The target is a DUF2199 domain-containing protein from Alphaproteobacteria.

Target sequence: MSDHFICSVCGVRHEGFITDRAYKLPDDVWSIPEAERSEKAKFDSDFCQLGERFFIRCILLVPFSDCSGTFGWGVWAEVDWPTFERYMELYEVDGSAEPAHRGLLANEIPGYPQSLGKGIVINFGTASSRPTIRLTSEDDSQLAEEQRQGMDHTRHLEIIASIEATN

Starting binder sequence: EKDWRAFLDFFFDFLSEYLVLNDDDDGSQFDYYGFFGSKDASMSFVPPSSDDDGKVVVDAHEIFLSFLSLFLRE

Predicted complex (target, then binder):
């Protein structure tokens, strides 16, 4: 559940609206019929393997433009083996000084069509925090733009409606 | 020097052989245990059994840390 706050820009209270949503699994793993999923994919909360494809759980933050705070997406990043191995090596320690890694967004985010498969920059977190991601600087999509500039209250409501439509 | 492929294989084999995901399967692709930035928000696993009676719930984060601790001492 999200924090309560009164927007310092617009004066509107943003309590009672969701400010985060997480995916259970990468889309390509979720799409496997449930009866076959545990045979074809291996996963826990932070690591997922589908054959020779590897995924790590990350957080994609989109700031609000008219208030303090962020909308947080719990998503999966598809990464190469060296990045996957590096995250395992750093999992229990502060990895925030690690140079950025690259990957592909492994979930299609509601409200942002064609977001699945976009190039991302991954920054490892501390011993207790998950990696954060952002779209590459060249990406001109709405998701990339909103991550850089923020989303206002109208967009926040549209995102919530998009999440509800996919449930 | 460390064989991280073997580590990953052992970890995933342990999960699949001795534990099952403790999931509230509501058909939704969304959940709450993975959306926070903290690794304490994690999947739960339980030993296989015919019912919920007496089950020990283990967080995936804690299982991974236990395996990692043993592996790194080698």
């Amino acid at each position: 559940m999200s924090d309560h706050f009164i927007c310092s820009v617009c004066g509107v209270r943003h309590e009672g609206f969701i400010t985060d949503r997480a995916y259970k699994l990468p889309d390509d793993v979720w799409s496997i019929p449930e009866a076959e999923r545990s045979e074809k994919a291996k996963f826990d909360s932070d690591f997922c393997q589908l054959g020779e494809r590897f995924f790590i759980r990350c957080i994609l933050l989109v700031p609000f433009s008219d208030c303090s705070g962020t909308f947080g997406w719990g998503v999966w990043a598809e990464v190469d083996w060296p990045t996957f191995e590096r995250y395992m090596e750093l999992y229990e320690v502060d990895g925030s000084a690690e140079p950025a890694h690259r990957g592909l967004l492994a979930n299609e985010i509601p409200g942002y069509p064609q977001s699945l498969g976009k190039g991302i920059v991954i920054n490892f977190g501390t011993a207790s925090s998950r990696p954060t991601i952002r779209l590459t600087s060249e990406d001109d999509s709405q998701l990339a733009e909103e991550q850089r500039q923020g989303m206002d209250h109208t967009r926040h409501l549209e995102i919530i409606a998009s999440i509800e439509a996919t449930n | 020097e460390k064989d991280w492929r073997a580590f990953l294989d052992f970890f995933f084999d342990f999960l699949s052989e001795y534990l099952v995901l403790n999931d509230d399967d509501d058909g939704s692709q969304f959940d709450y245990y993975g959306f926070f930035g903290s690794k304490d928000a994690s999947m739960s696993f339980v030993p296989p059994s015919s019912d919920d009676d007496g089950k020990v719930v283990v967080d995936a984060h804690e299982i991974f840390l236990s395996f990692l601790s043993l592996f790194l001492r080698e």

Nothing here was measured in a lab: every structure and outcome is a computer prediction.

What happens with R5K in the binder's first helix and K39Y in its long loop?

Result: The mutant is predicted to bind much more weakly than the starting design, which remains the baseline. R5 formed a salt bridge with target E52, while K39 lay along target residues 127–130 and hydrogen-bonded to Y87 and nearby backbone. Tyrosine probably cannot reproduce that network, but the mutant has no reliable pose and either edit could be responsible.

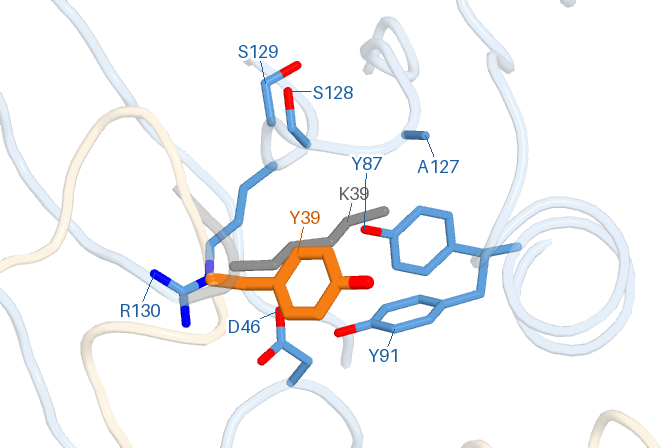
K39Y near target Y87, Y91 and R130, with the old side chain gray, the new one orange and target residues blue. Here and below, any dashes link polar atoms that lie close in one sampled model; the description keeps to bonds found in a majority of the models.

How does the binder fare with L8A in the first helix and A60L in the second?

Result: It scores far below the baseline, with no dependable pose. L8 sat against the target's hydrophobic F54, W81, F84 and M88, so alanine may leave a gap. A60 only grazed target D44 and S45, where leucine could be an awkward fit.

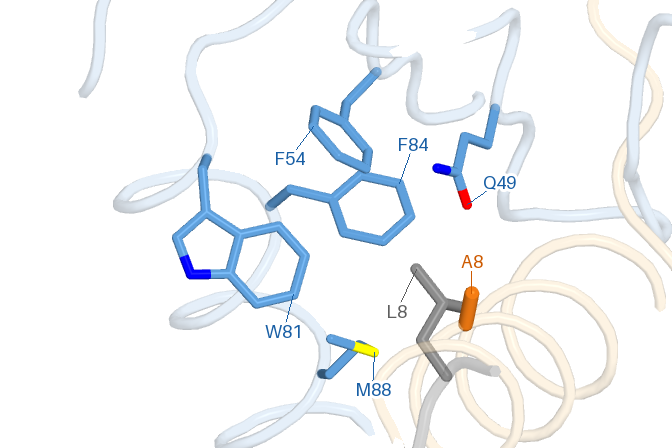
L8A, overlaid on the earlier pose, with target F54, W81, F84 and M88.

What about L8I together with the loop edit D31E?

Result: The modelled interaction gets weaker. I8 keeps target W81, F84 and M88 but loses F54. E31 retains its backbone hydrogen bond with target A22 and adds contact with K24, while binder K39 loses its bond to target Y87. Isoleucine's branching may suit the hydrophobic patch less well, though D31E could also contribute.

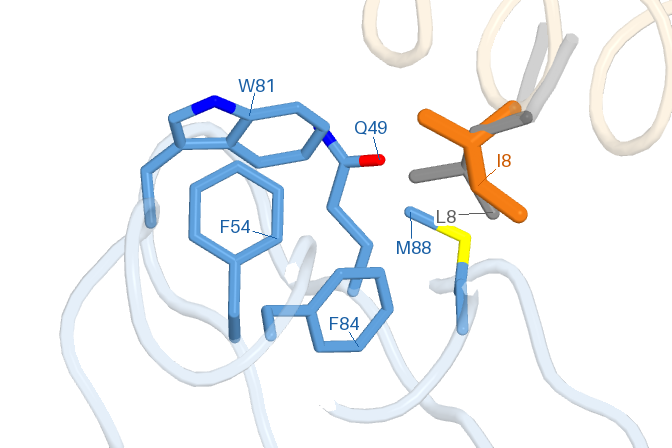
L8I beside target F54, W81, F84 and M88.

What follows from the loop edits D31N and Y33Q?

Result: Predicted binding is much weaker, and the pose becomes uncertain. D31 bonded to target A22 through its backbone, which asparagine could also do, and Y33 had no consistent target contact. These contacts do not explain the drop.

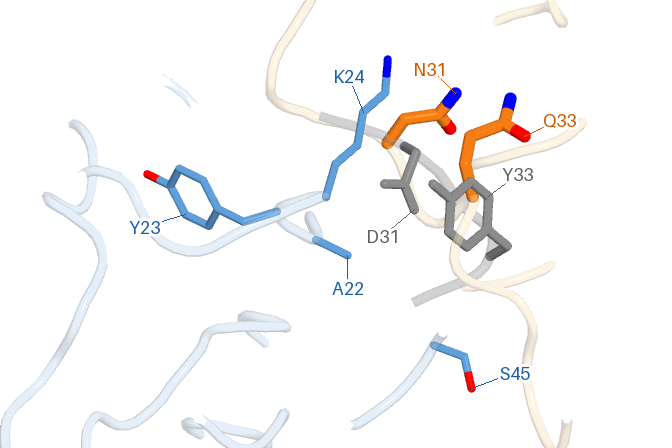
D31N and Y33Q near target A22, Y23, K24 and S45.

How do the loop edits F35N and A41V affect the design?

Result: This mutant is predicted to bind more tightly and becomes the baseline, carrying both edits forward. F35 rested on target D20 and A22, whereas N35 just brushes D20, and binder F36 now meets A22. V41 keeps alanine's backbone hydrogen bond to target R130. The loop may settle more comfortably, but neither edit can be credited alone.

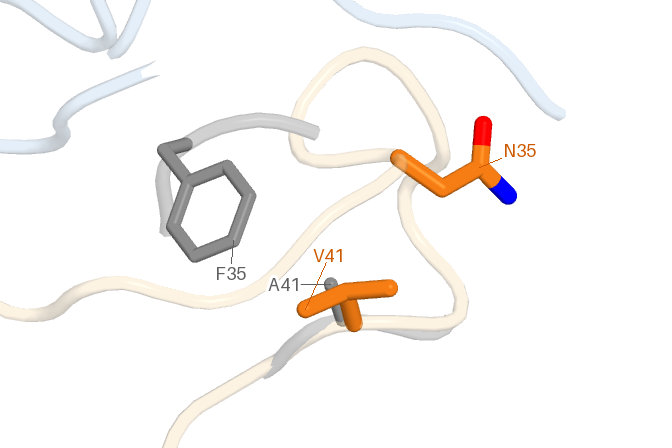
F35N and A41V, with the old binder overlaid on the new pose and no target residue close enough to draw.

Where do L21K and F30I, both in the loop, leave the binder?

Result: It scores below the baseline. Binder position 21 hardly touches the target with either side chain. I30 keeps phenylalanine's contacts with target R21 and Y23 and adds P110. Nearby loop residues gain contacts, but binder K39 loses target A127 and binder L65 loses target E92. A flat aromatic ring may suit R21 and Y23 better than a branched side chain.

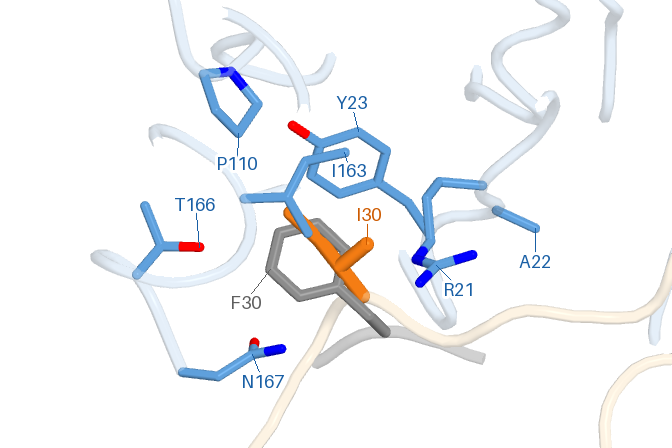
F30I near target R21, Y23 and P110.

What if L8F and F12L exchange two side chains in the first helix?

Result: The modelled interaction gets much weaker. F8 keeps target F84 and M88 but trades F54 and W81 for F47 and Q49. L12 holds target K42 and F43 while losing F47. Binder F64 also loses target M88, although binder D13 gains a salt bridge with target K42. The swap preserves composition, which suggests that the placement of each shape matters.

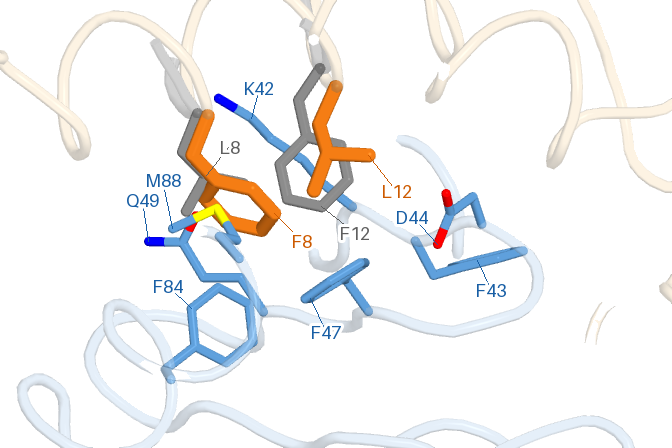
L8F and F12L among target K42, F43, F47, Q49, F84 and M88.

What is the effect of L8M in the first helix with V41Y in the loop?

Result: The mutant is predicted to bind more weakly. M8 reaches only F84 and M88 of leucine's four target partners, so flexible methionine may fill the patch less well. Y41 preserves the backbone bond to target R130, but nearby binder K39 loses its hold on target T126 and A127.

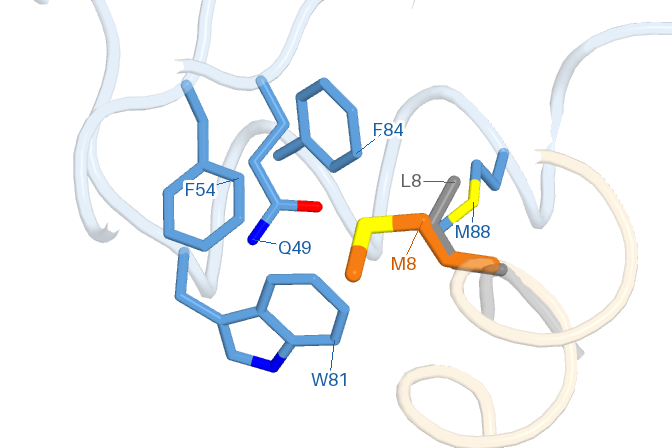
L8M with target F54, W81, F84 and M88.

How does F12S in the first helix work out alongside V41E in the loop?

Result: The design falls far below the baseline and has no trustworthy pose. F12 covered target K42, F43 and F47, a partly aromatic surface that small, polar serine would probably leave exposed. V41 bonded to target R130 through its backbone, so the effect of a charge there is unclear.

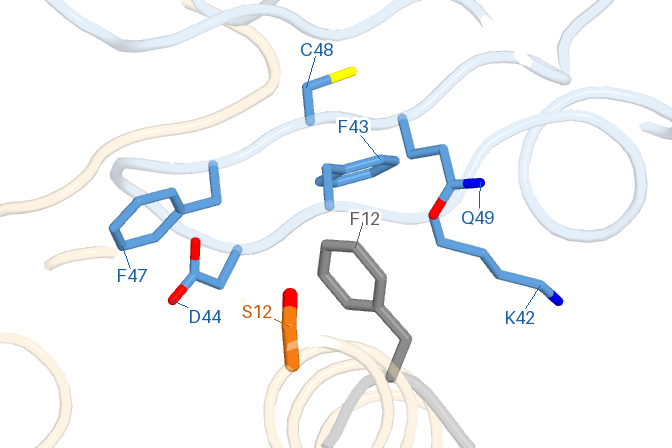
F12S, overlaid on the earlier pose, near target K42, F43 and F47.

What do D26K in the loop and F64L in the second helix do?

Result: The modelled interaction gets stronger, and both edits join the baseline. D26 had only a glancing contact with target K24, whereas K26 lies against target E34, plausibly helped by their opposite charges. L64 keeps target F47 and Y91 but gives up M88. Binder L15 and S16 also gain contacts with target D44 and K42, respectively. Either edit could account for the gain.

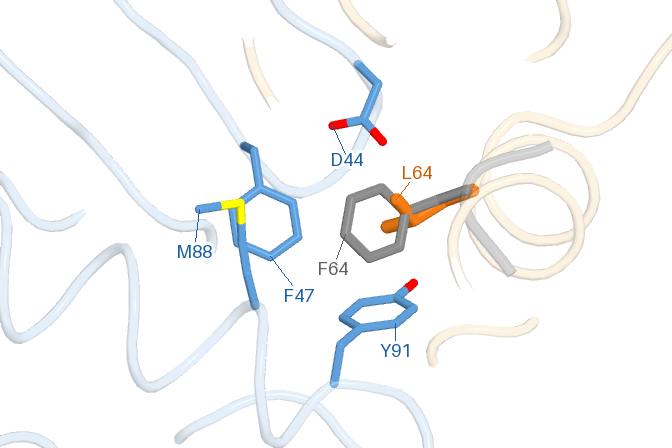
F64L near target F47, M88 and Y91.

What comes of combining F30I and D31E in the loop?

Result: Binding is predicted to be much weaker. I30 again adds target P110 to R21 and Y23. D31 forms a salt bridge with target R57 in this baseline, and the longer E31 pairs with target K24 instead. Binder F7, S16 and K26 also lose target contacts, suggesting that the changed loop disturbs the wider fit.

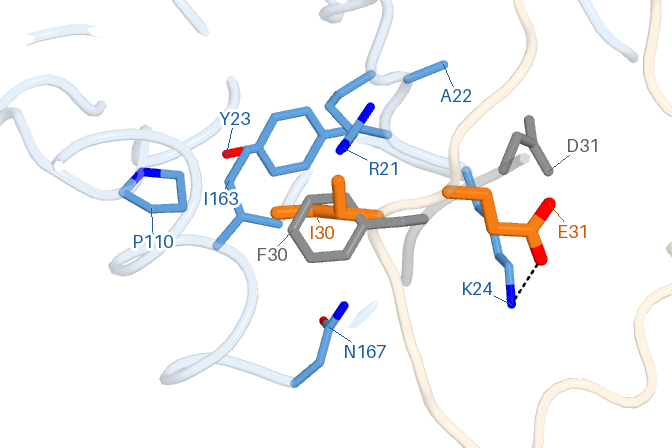
F30I and D31E beside target R21, A22, Y23, K24 and P110.

And F30I with its loop neighbor Y32Q?

Result: This pair scores far below the baseline, with no reliable placement on the target. F30 lay against target R21 and Y23, while Y32 only skimmed R21. Every mutant containing F30I has fallen short, which points toward a preference for phenylalanine, although a second edit was always present.

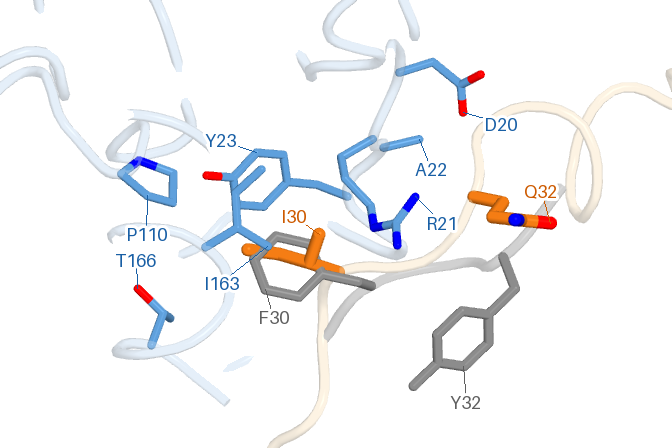
F30I and Y32Q near target D20, R21, Y23 and P110.

How does the first helix respond to F12R and L15K?

Result: The modelled interaction weakens sharply, and no pose is convincing. F12 contacted target K42, F43, F47 and Q49, and L15 touched target D44. Lysine might pair with D44, but arginine would put a positive charge beside K42 and remove the aromatic ring, a likely cost.

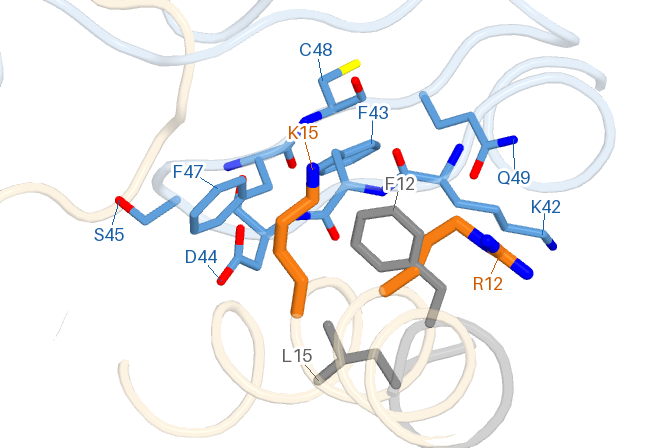
F12R and L15K, overlaid on the earlier pose, with target K42, F43, D44 and F47.

What happens with W4V in the first helix and M43Y in the loop?

Result: The mutant is predicted to bind far more weakly, and its pose is uncertain. W4 spanned target E85, M88 and E89, more surface than valine is likely to cover. M43 fitted against target K24, F43 and S45, where a rigid tyrosine ring might be crowded.

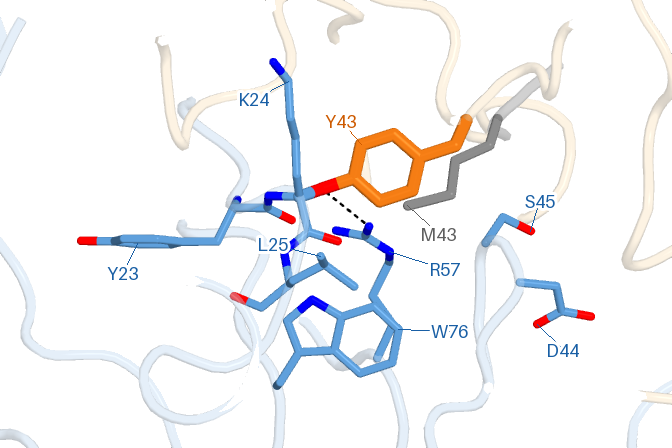
M43Y near target K24, D44, S45 and R57.

How does the design fare with W4H in the first helix and D23T in the loop?

Result: It scores far below the baseline, again without a dependable pose. Histidine offers target E85, M88 and E89 a smaller, more polar ring than tryptophan. Threonine lacks the charge behind D23's salt bridge with target K24. Both losses may matter.

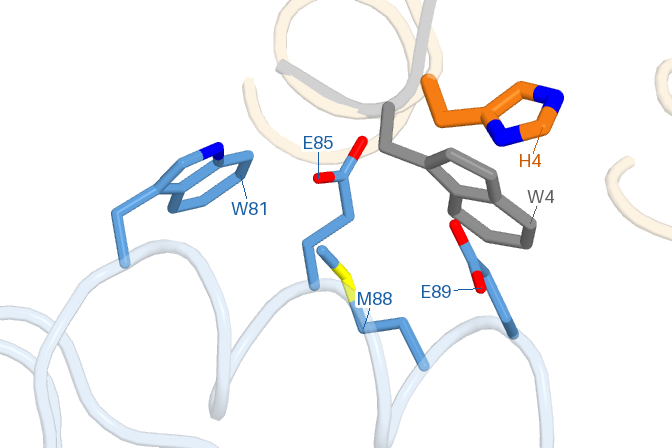
W4H, overlaid on the earlier pose, beside target W81, E85, M88 and E89.

The best design carries F35N, A41V, D26K and F64L. It has a confidently modelled interface and is predicted to bind more tightly than the starting design.

Final binder sequence: EKDWRAFLDFFFDFLSEYLVLNDDDKGSQFDYYGNFGSKDVSMSFVPPSSDDDGKVVVDAHEILLSFLSLFLRE

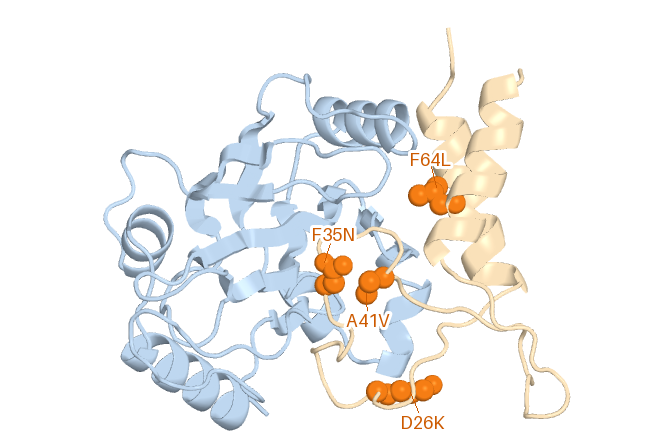
The final complex, with the target pale blue, the binder pale orange and side chains that differ from the start shown as orange spheres.

Because the edits came in pairs, preferences at single positions are inferences. On the binder's first helix, the predictions favor a broad tryptophan at 4 over target E85, M88 and E89, leucine at 8 against W81, F84 and M88, and phenylalanine at 12 against K42, F43 and F47. On the second helix, leucine is enough at 64 to meet target F47 and Y91.

In the loop, they favor phenylalanine at 30 against target R21 and Y23, flexible methionine at 43, and lysine at 39 along target residues 126–130. Charges are best matched, with binder D23 near target K24, D31 near R57 and K26 near E34. The loop's backbone hydrogen bonds to target A22, K24 and R130 appear worth preserving.

The predictions argue against smaller or more polar side chains at binder positions 4 and 12, reshaping 8 or 30 even with another hydrophobic residue, and replacing the aspartate at 31.